Q: The target is an Immunity protein 40 domain-containing protein from Bacteroidales: MLTGFIASLCLSSKKSKSDRTLKSVSLELLGVNGFAYPRKEALKIANRYFNSNKSILGGDVYKLVNGRIESTSDSWYCDRKVSESSYDYVVRSYHIAYDYIRDYPDKANTFFSIVIEQIEDEI

The starting binder is this nanobody: QVQLQESGGGLVQAGGSLRLSCAASGNIFRIYVMGWYRQAPGKEREFVASITSGGYTFYADSVKGRFTISRDNAKNTVYLQMNSLKPEDTAVYYCAVFARLRNSGGLGRRYWGQGTQVTVSS

The predicted pose of the binder on its target:
């Protein structure tokens, strides 16, 4: 079932040598720190995590509706298997994330966030 | 930030049943997976069962057909119904969740409960 939150959009663009398109939508009006990205940018971000040897725990899907970012409750996850090496997990989690984002039944208003695992610091 | 409150452990005769539960609370944006692990004395912690927010389940081969995992998304609670218990099921059972907090900036973490003892006597 679709469940959504309605929030005002706070758009930002990432600096690059030539920024010509919207690259992100802030999630802060949903009460969440972070950004969501359209499909093409999300795939680039997944690739950057892969090239930095970071495993992709999962991600979330959002829709921009009437200028407001909403959660779709659609998500994916990829947990490390018990006997899986860190290298194999990085590779597998990248492919699962990439395929999910690529194959999601996209509409122009769809945005993705990618969740990487924070290594637990004892506190 | 996240509290996991486990209950339902105890002593039971072989062939008996127990139901474990674990409630998650805190500043949680999304719980992706909830599950159970167990650790017997002198052994490594091992996976038992997990369930996604959409209800898709995974089981270790050693418990398949005897254990059933379920969750109540409204209460952020996961359950493990353990039937046909055997002495080899004796272990400390740990609740685990993978979650993203609202203030984590796109980072997710696994959170662990303190564990609950399950003892199956022959």
């Amino acid at each position: 079932m679709l469940t959504g939150f309605i929030a005002s959009l706070c758009l930002s663009s990432k600096k690059s040598k030539s920024d010509r398109t919207l690259k992100s939508v802030s999630l802060e009006l949903l009460g969440v720190n972070g950004f969501a990205y359209p499909r093409k940018e999300a795939l680039k971000i997944a690739n950057r995590y892969f090239n930095s040897n970071k495993s992709i725990l999962g991600g979330d899907v959002y829709k921009l509706v009437n200028g407001r970012i909403e959660s779709t409750s659609d998500s994916w996850y990829c947990d490390r298997k018990v006997s899986e090496s860190s290298y194999d997990y990085v590779v597998r989690s990248y492919h699962i994330a990439y395929d999910y984002i690529r194959d999601y039944p996209d509409k122009a208003n769809t945005f993705f966030s990618i969740v990487i695992e924070q290594i637990e610091d004892e506190i | 930030q996240v509290q996991l409150q486990e209950s339902g452990g105890g002593l039971v005769q072989a062939g008996g049943s127990l139901r474990l539960s674990c409630a998650a609370s805190g500043n949680i944006f999304r719980i992706y997976v909830m599950g159970w692990y167990r650790q017997a004395p002198g052994k490594e912690r091992e996976f038992v069962a997990s369930i996604t927010s959409g209800g898709y389940t995974f089981y270790a081969d050693s418990v398949k057909g005897r254990f059933t995992i379920s969750r109540d998304n409204a209460k952020n609670t996961v359950y493990l119904q353990m039937n046909s218990l055997k002495p080899e099921d004796t272990a400390v059972y740990y609740c685990a969740v993978f979650a993203r907090l609202r203030n984590s900036g796109g980072l997710g973490r696994r959170y662990w409960g303190q564990g609950t003892q399950v003892t199956v006597s022959s």

Where do they meet?

A: The nanobody's CDR1 and CDR3 loops cover target strands bearing hydrophobic Leu57, Val115 and Ile116, aromatic Tyr62 and Tyr77, and acidic Asp60. Nearby target loops add Val32, Asn33, Asp79 and Gln118. Numbering is sequential, without an antibody scheme. All structures and binding effects here are computed, so experiments might disagree.

Q: Does the binder variant with Thr52→Ile and Arg100→Gly bind more tightly than the start?

A: No, predicted binding is weaker. Thr52 has no steady contact, whereas Arg100 forms a salt bridge with target Asp60, hydrogen-bonds to Asn33 and Ser113, and rests against Val115. Losing that side chain is the likelier cause, though the variant cannot be placed reliably.

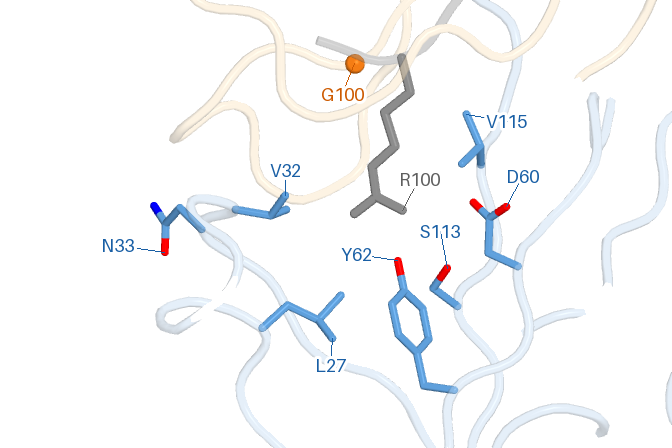
Binder Arg100→Gly, old side chain gray and new residue orange, with target Asp60, Ser113 and Val115 in blue. The close-ups each come from a single predicted structure, whose polar contacts are dashed; the text counts only contacts that most of the models share.

Q: Do Arg109→Asn and Arg110→Lys leave binding intact?

A: No, they impair modelled binding, and the start remains the parent. The arginines pair with target Glu120 and Asp79, respectively. Asparagine removes one charge and lysine shortens the other's reach, but the new contacts are uncertain.

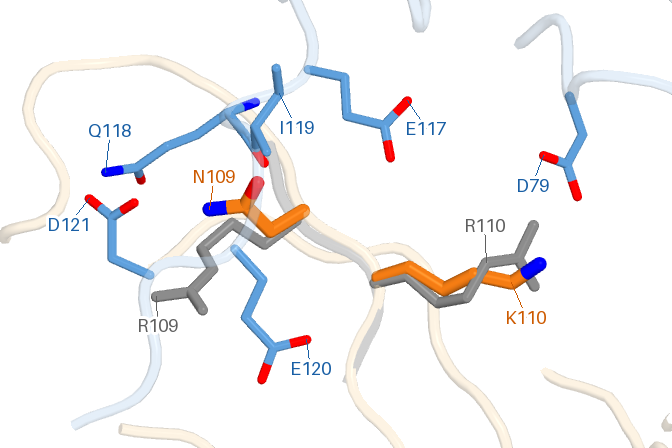
Arg109→Asn and Arg110→Lys, overlaid on the parent's pose, with target Asp79 and Glu120.

Q: If we swap in Phe29→Tyr, Leu107→Tyr and Arg109→Asn, does the binder hold on any differently?

A: Yes, it is predicted to hold on better, and this becomes the parent. Tyr29 keeps its contact with target Val32 and gains a hydrogen bond to Tyr62. Tyr107, like the leucine, lies against target Ile116 and Gln118. Asn109 only grazes Gln118 and loses the Glu120 salt bridge, which therefore seems dispensable here.

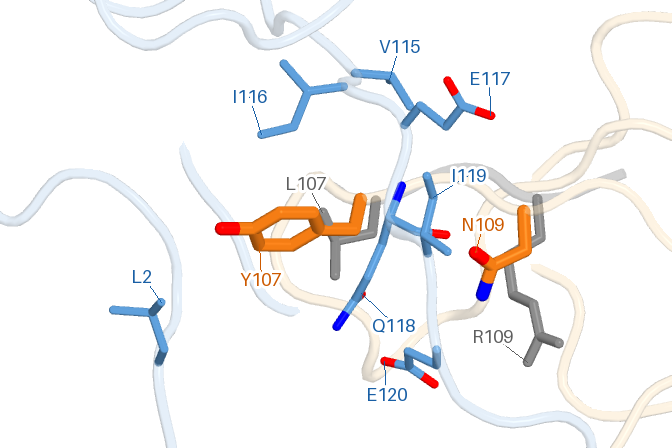
Leu107→Tyr and Arg109→Asn with target Ile116, Gln118 and Glu120.

Q: Are Tyr29→Asp and Arg102→Tyr harmful or helpful to the complex?

A: Very harmful in the prediction, which finds no dependable pose. Aspartate removes the ring that meets target Val32 and Tyr62, and tyrosine may not reproduce Arg102's hydrogen bond to the target's Leu30 backbone.

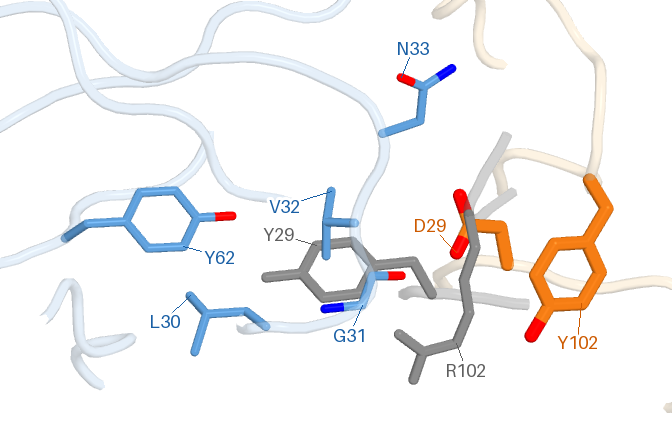
Tyr29→Asp and Arg102→Tyr with target Leu30, Val32 and Tyr62.

Q: So if I introduce Tyr32→Glu, Arg102→Lys and Tyr107→Lys, does binding go down?

A: Yes, computed binding drops sharply, leaving the geometry unclear. Binder Tyr32 hydrogen-bonds to target Asp60, which would probably repel glutamate. The lysines may also weaken contacts with target Leu30 and Ile116.

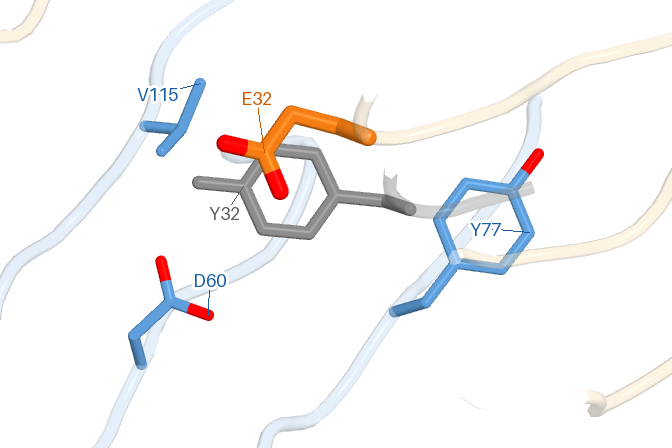
Tyr32→Glu with target Asp60 and Tyr77.

Q: Does the variant with Tyr29→Leu, Tyr32→Arg and Gly105→Ser bind more tightly than the parent?

A: No, it is predicted to be far weaker, with no settled placement. The tyrosines that bond to target Tyr62 and Asp60 are both gone, while Gly105 only brushes target Asn33 in the parent. Offering Asp60 a positive charge does not rescue this combination.

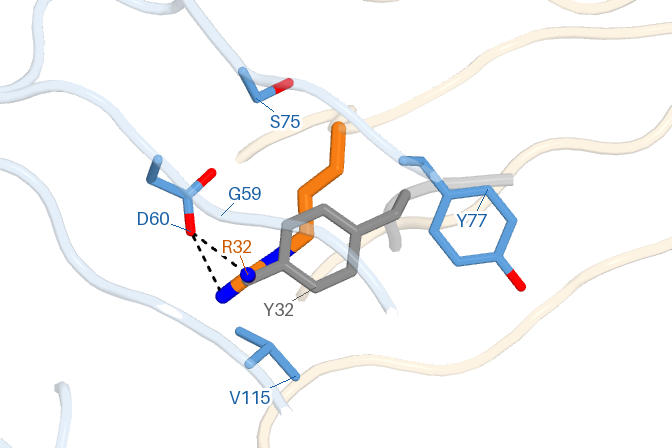
Tyr32→Arg with target Asp60, Ser75 and Tyr77.

Q: Do Tyr107→Phe and Arg110→Leu leave binding intact?

A: No, modelled binding suffers badly and the pose is unresolved. Leucine cannot replace Arg110's salt bridge to target Asp79, and phenylalanine removes the hydroxyl from the ring beside target Ile116 and Gln118. Either could matter.

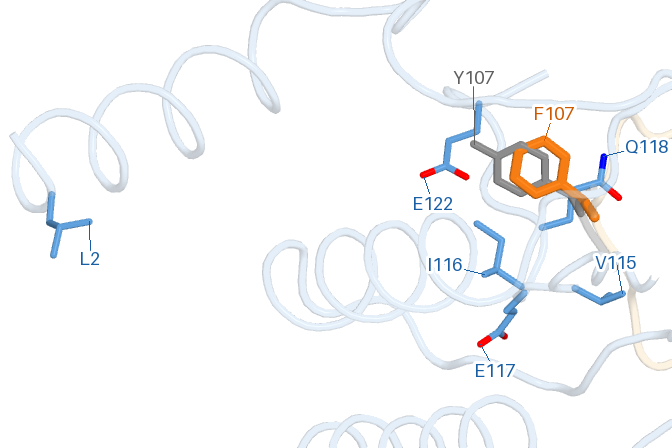
Tyr107→Phe with target Ile116 and Gln118.

Q: With Asn103→Leu and Gly108→Val, does the binder hold on any differently?

A: Yes, it loses much of its predicted hold and has no clear pose. In the parent, Asn103 merely skims target Asn33, but Gly108 makes backbone hydrogen bonds with target Ile116 and Gln118. A branched side chain plausibly crowds that close pairing.

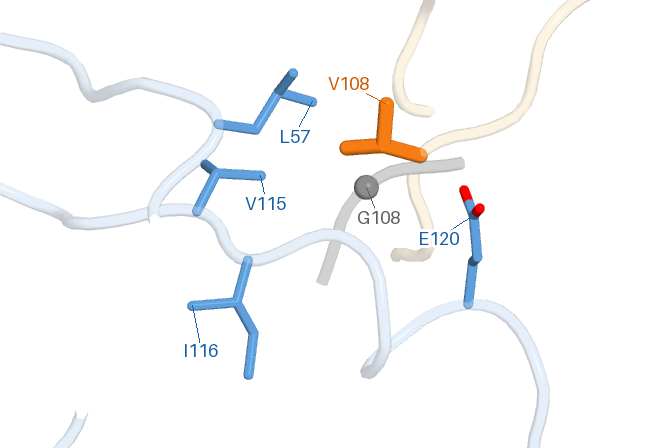
Gly108→Val with target Leu57, Val115 and Ile116.

Q: Are Gly106→Lys and Gly108→Phe harmful or helpful?

A: Very harmful, by prediction. Both glycines bond to the backbone of target Ile116. Bulky side chains could force the chains apart, though no trustworthy structure confirms it.

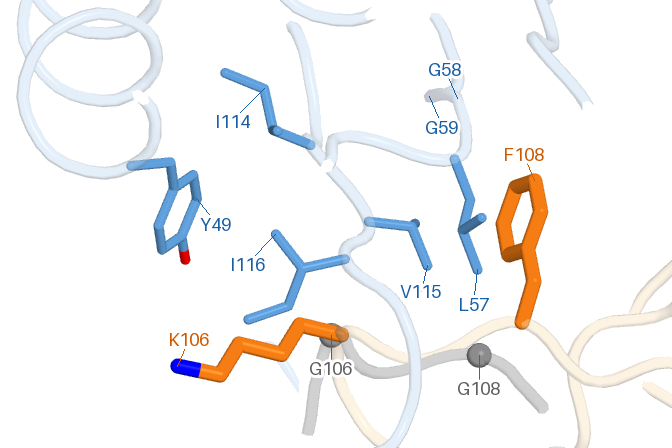
Gly106→Lys and Gly108→Phe with target Leu57, Ile114 and Ile116.

Q: If I introduce Phe98→Leu and Arg110→Lys, does binding go down?

A: No, predicted binding rises greatly, making this the parent. Where Phe98 meets only target Leu57, Leu98 also reaches Tyr77 and Asp79. Lys110 keeps the Asp79 salt bridge and nestles against that residue. Binder Tyr32 gains contacts with target Leu57 and Ser75, and framework Tyr37 with target Val82, although Arg100 loses its bond to Asn33. The smaller leucine may allow closer seating, but neither replacement is tested alone.

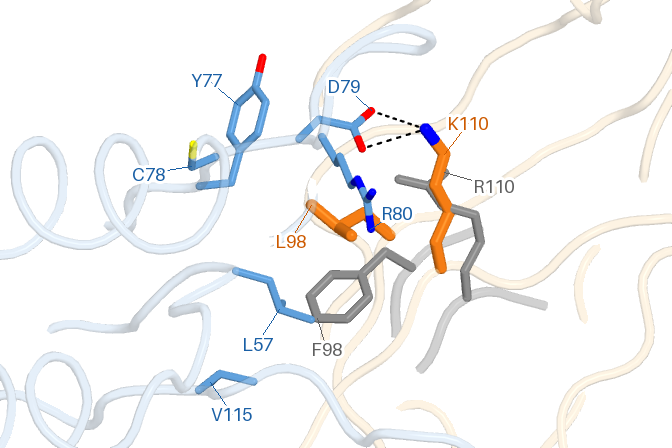
Phe98→Leu and Arg110→Lys with target Leu57, Tyr77 and Asp79.

Q: Does the variant with Arg30→Ile, Thr52→Ala and Arg102→Glu bind more tightly?

A: No, computed binding is much weaker, without a convincing pose. It gives up Arg30's salt bridge to target Asp60, trims Thr52, which now touches target Tyr77, and replaces the arginine bonded to target Leu30. Shedding positive charge probably suits this acidic site poorly.

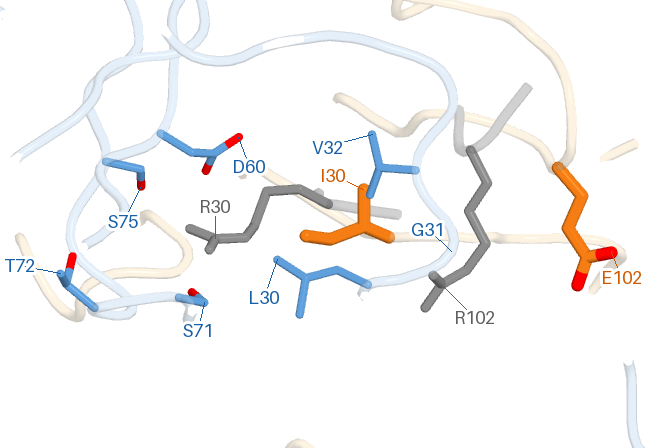
Arg30→Ile and Arg102→Glu with target Leu30, Asp60 and Ser71.

Q: Do Tyr29→Phe, Val33→Leu and Gly108→Arg leave binding intact?

A: No, they severely impair predicted binding and leave the placement uncertain. Phenylalanine cannot hydrogen-bond to target Tyr62, leucine adds bulk where Val33 meets target Tyr77, and arginine may obstruct Gly108's backbone pairing.

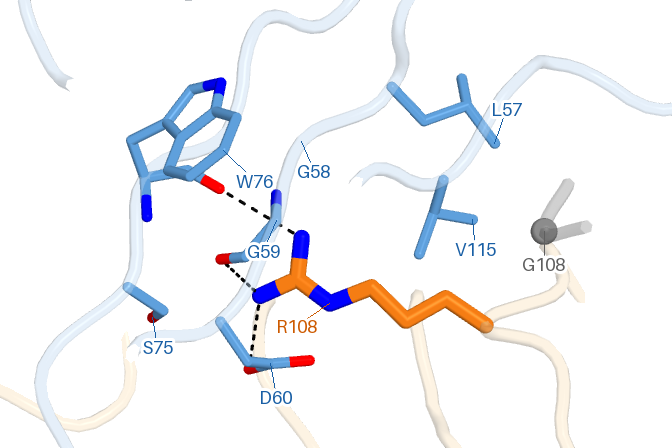
Gly108→Arg with target Leu57, Asp60 and Val115.

Q: If we swap in Asn103→Met and Gly108→Thr, does the hold change?

A: Yes, the modelled hold is far poorer, with no reliable arrangement. In this parent, Asn103 bonds to target Asn33 through its backbone, which methionine could also do. Suspicion again falls on a side chain at position 108.

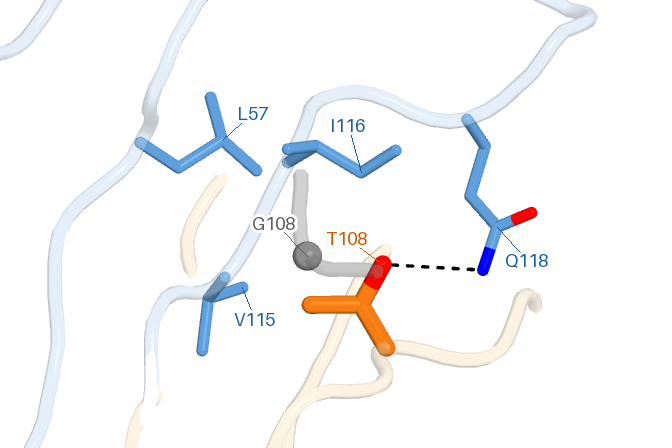
Gly108→Thr with target Val115, Ile116 and Gln118.

Q: Are Leu98→Tyr and Tyr107→Phe harmful or helpful?

A: Strongly harmful, as predicted. Tyr98 keeps target Leu57 but loses Tyr77 and Asp79, while Phe107 retains the tyrosine's contacts. Binder Tyr32 leaves Leu57, and Asn103 loses its bond to target Asn33 as Arg100 regains one. This partly reverses the earlier gains, suggesting that a ring at 98 fits less well.

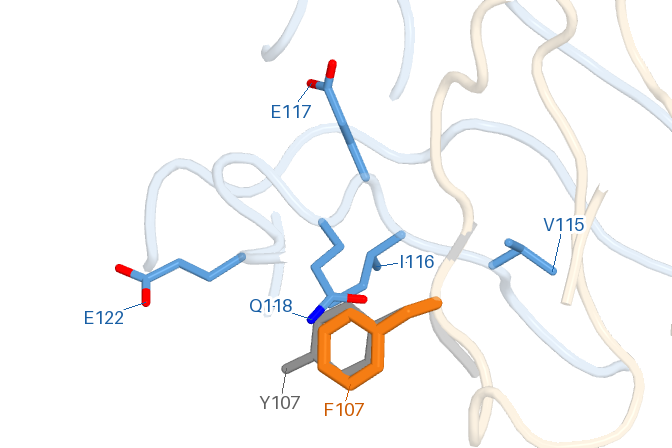
Tyr107→Phe with target Ile116, Glu117 and Gln118.

Q: So if I introduce Tyr32→Leu, Arg102→Tyr and Gly105→Arg, does binding go down?

A: Yes, expected binding falls steeply, and no firm pose emerges. Tyr32 touches target Leu57, Ser75 and Tyr77 and bonds to Asp60, a role leucine is unlikely to fill. The other replacements may disturb contacts around target Asn33.

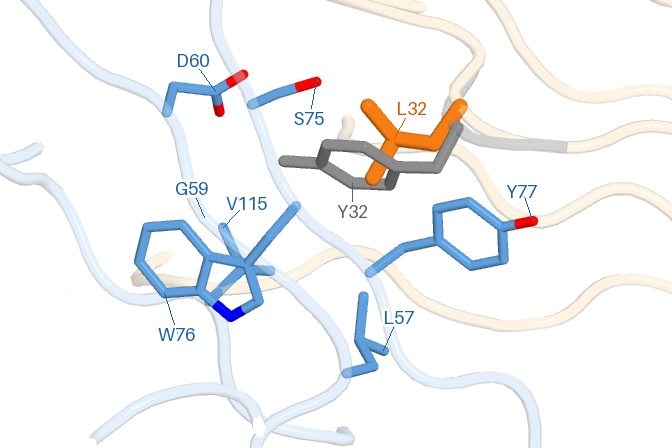
Tyr32→Leu, overlaid on the parent's pose, with target Leu57, Asp60 and Tyr77.

Q: Does the variant with Tyr29→Val and Tyr107→Phe bind more tightly?

A: No, predicted binding is far weaker. Val29 still meets target Val32 but loses the Tyr62 hydrogen bond. Phe107 keeps its contacts, and Arg102 gains one with target Gly31. The lost bond may contribute, but these contacts hardly explain so large a drop.

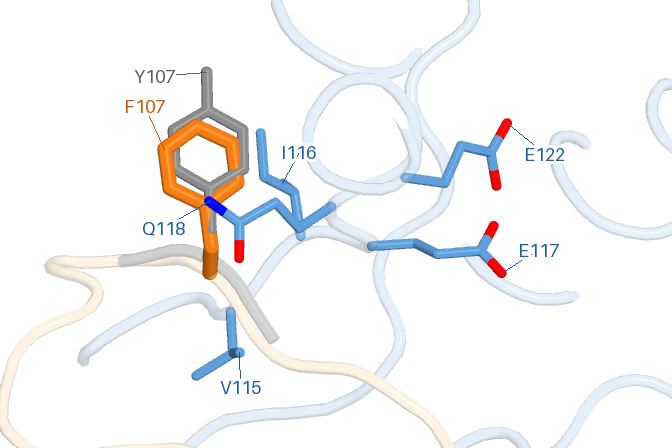
Tyr107→Phe with target Ile116, Gln118 and Glu122.

Q: Do Tyr56→Arg and Arg100→Ser leave binding intact?

A: Yes, they improve modelled binding, and both are kept. Position 56 in CDR2 has no steady contact before or after. Ser100 stays against target Val115 but gives up Asp60 and Ser113. Meanwhile Arg102 settles against target Gly31, and Gly105 and Lys110 gain hydrogen bonds to the backbones of target Asn33 and Arg80, respectively. Serine may let CDR3 adjust without glycine's floppiness, though Arg56's charge could also help.

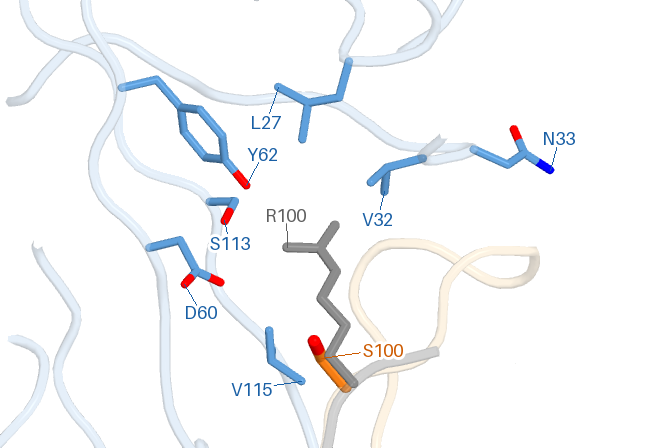
Arg100→Ser with target Asp60, Ser113 and Val115.

Q: Which design comes out best?

A: That last variant, predicted to bind far better than the start. It carries Phe29→Tyr, Tyr56→Arg, Phe98→Leu, Arg100→Ser, Leu107→Tyr, Arg109→Asn and Arg110→Lys: QVQLQESGGGLVQAGGSLRLSCAASGNIYRIYVMGWYRQAPGKEREFVASITSGGRTFYADSVKGRFTISRDNAKNTVYLQMNSLKPEDTAVYYCAVLASLRNSGGYGNKYWGQGTQVTVSS

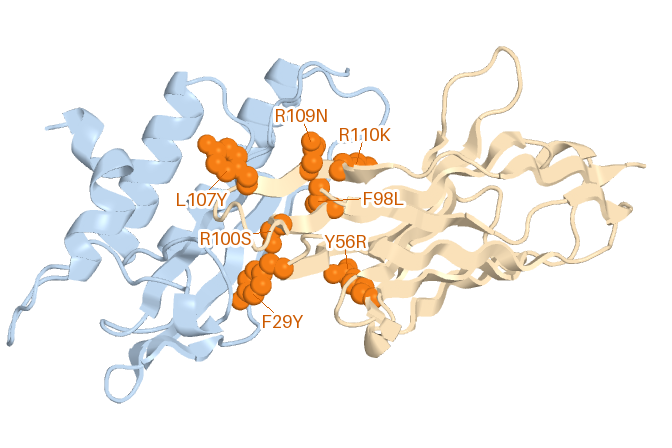
The final complex, target pale blue and binder pale orange, with side chains that differ from the start as orange spheres.

Q: What does this target want from a binder?

A: The predictions favor a CDR3 backbone paired with target Ile116 and Gln118, using glycines at 106 and 108 around Tyr107. They favor binder tyrosines at 29 and 32, combining ring contacts with hydrogen bonds to target Tyr62 and Asp60. Leucine suits binder position 98, between target Leu57 and Tyr77, and a small serine suffices at 100. Positive side chains at binder 30 and 110 complement target Asp60 and Asp79, while Arg102 holds the target backbone around Leu30.

They disfavor side chains at 108, rings at 98, acids at 29, 32 or 102, and losing the charge at 110. Every variant with Phe107 also fares badly, for no reason the contacts reveal. Since the replacements always come in groups, each single-position preference remains an inference.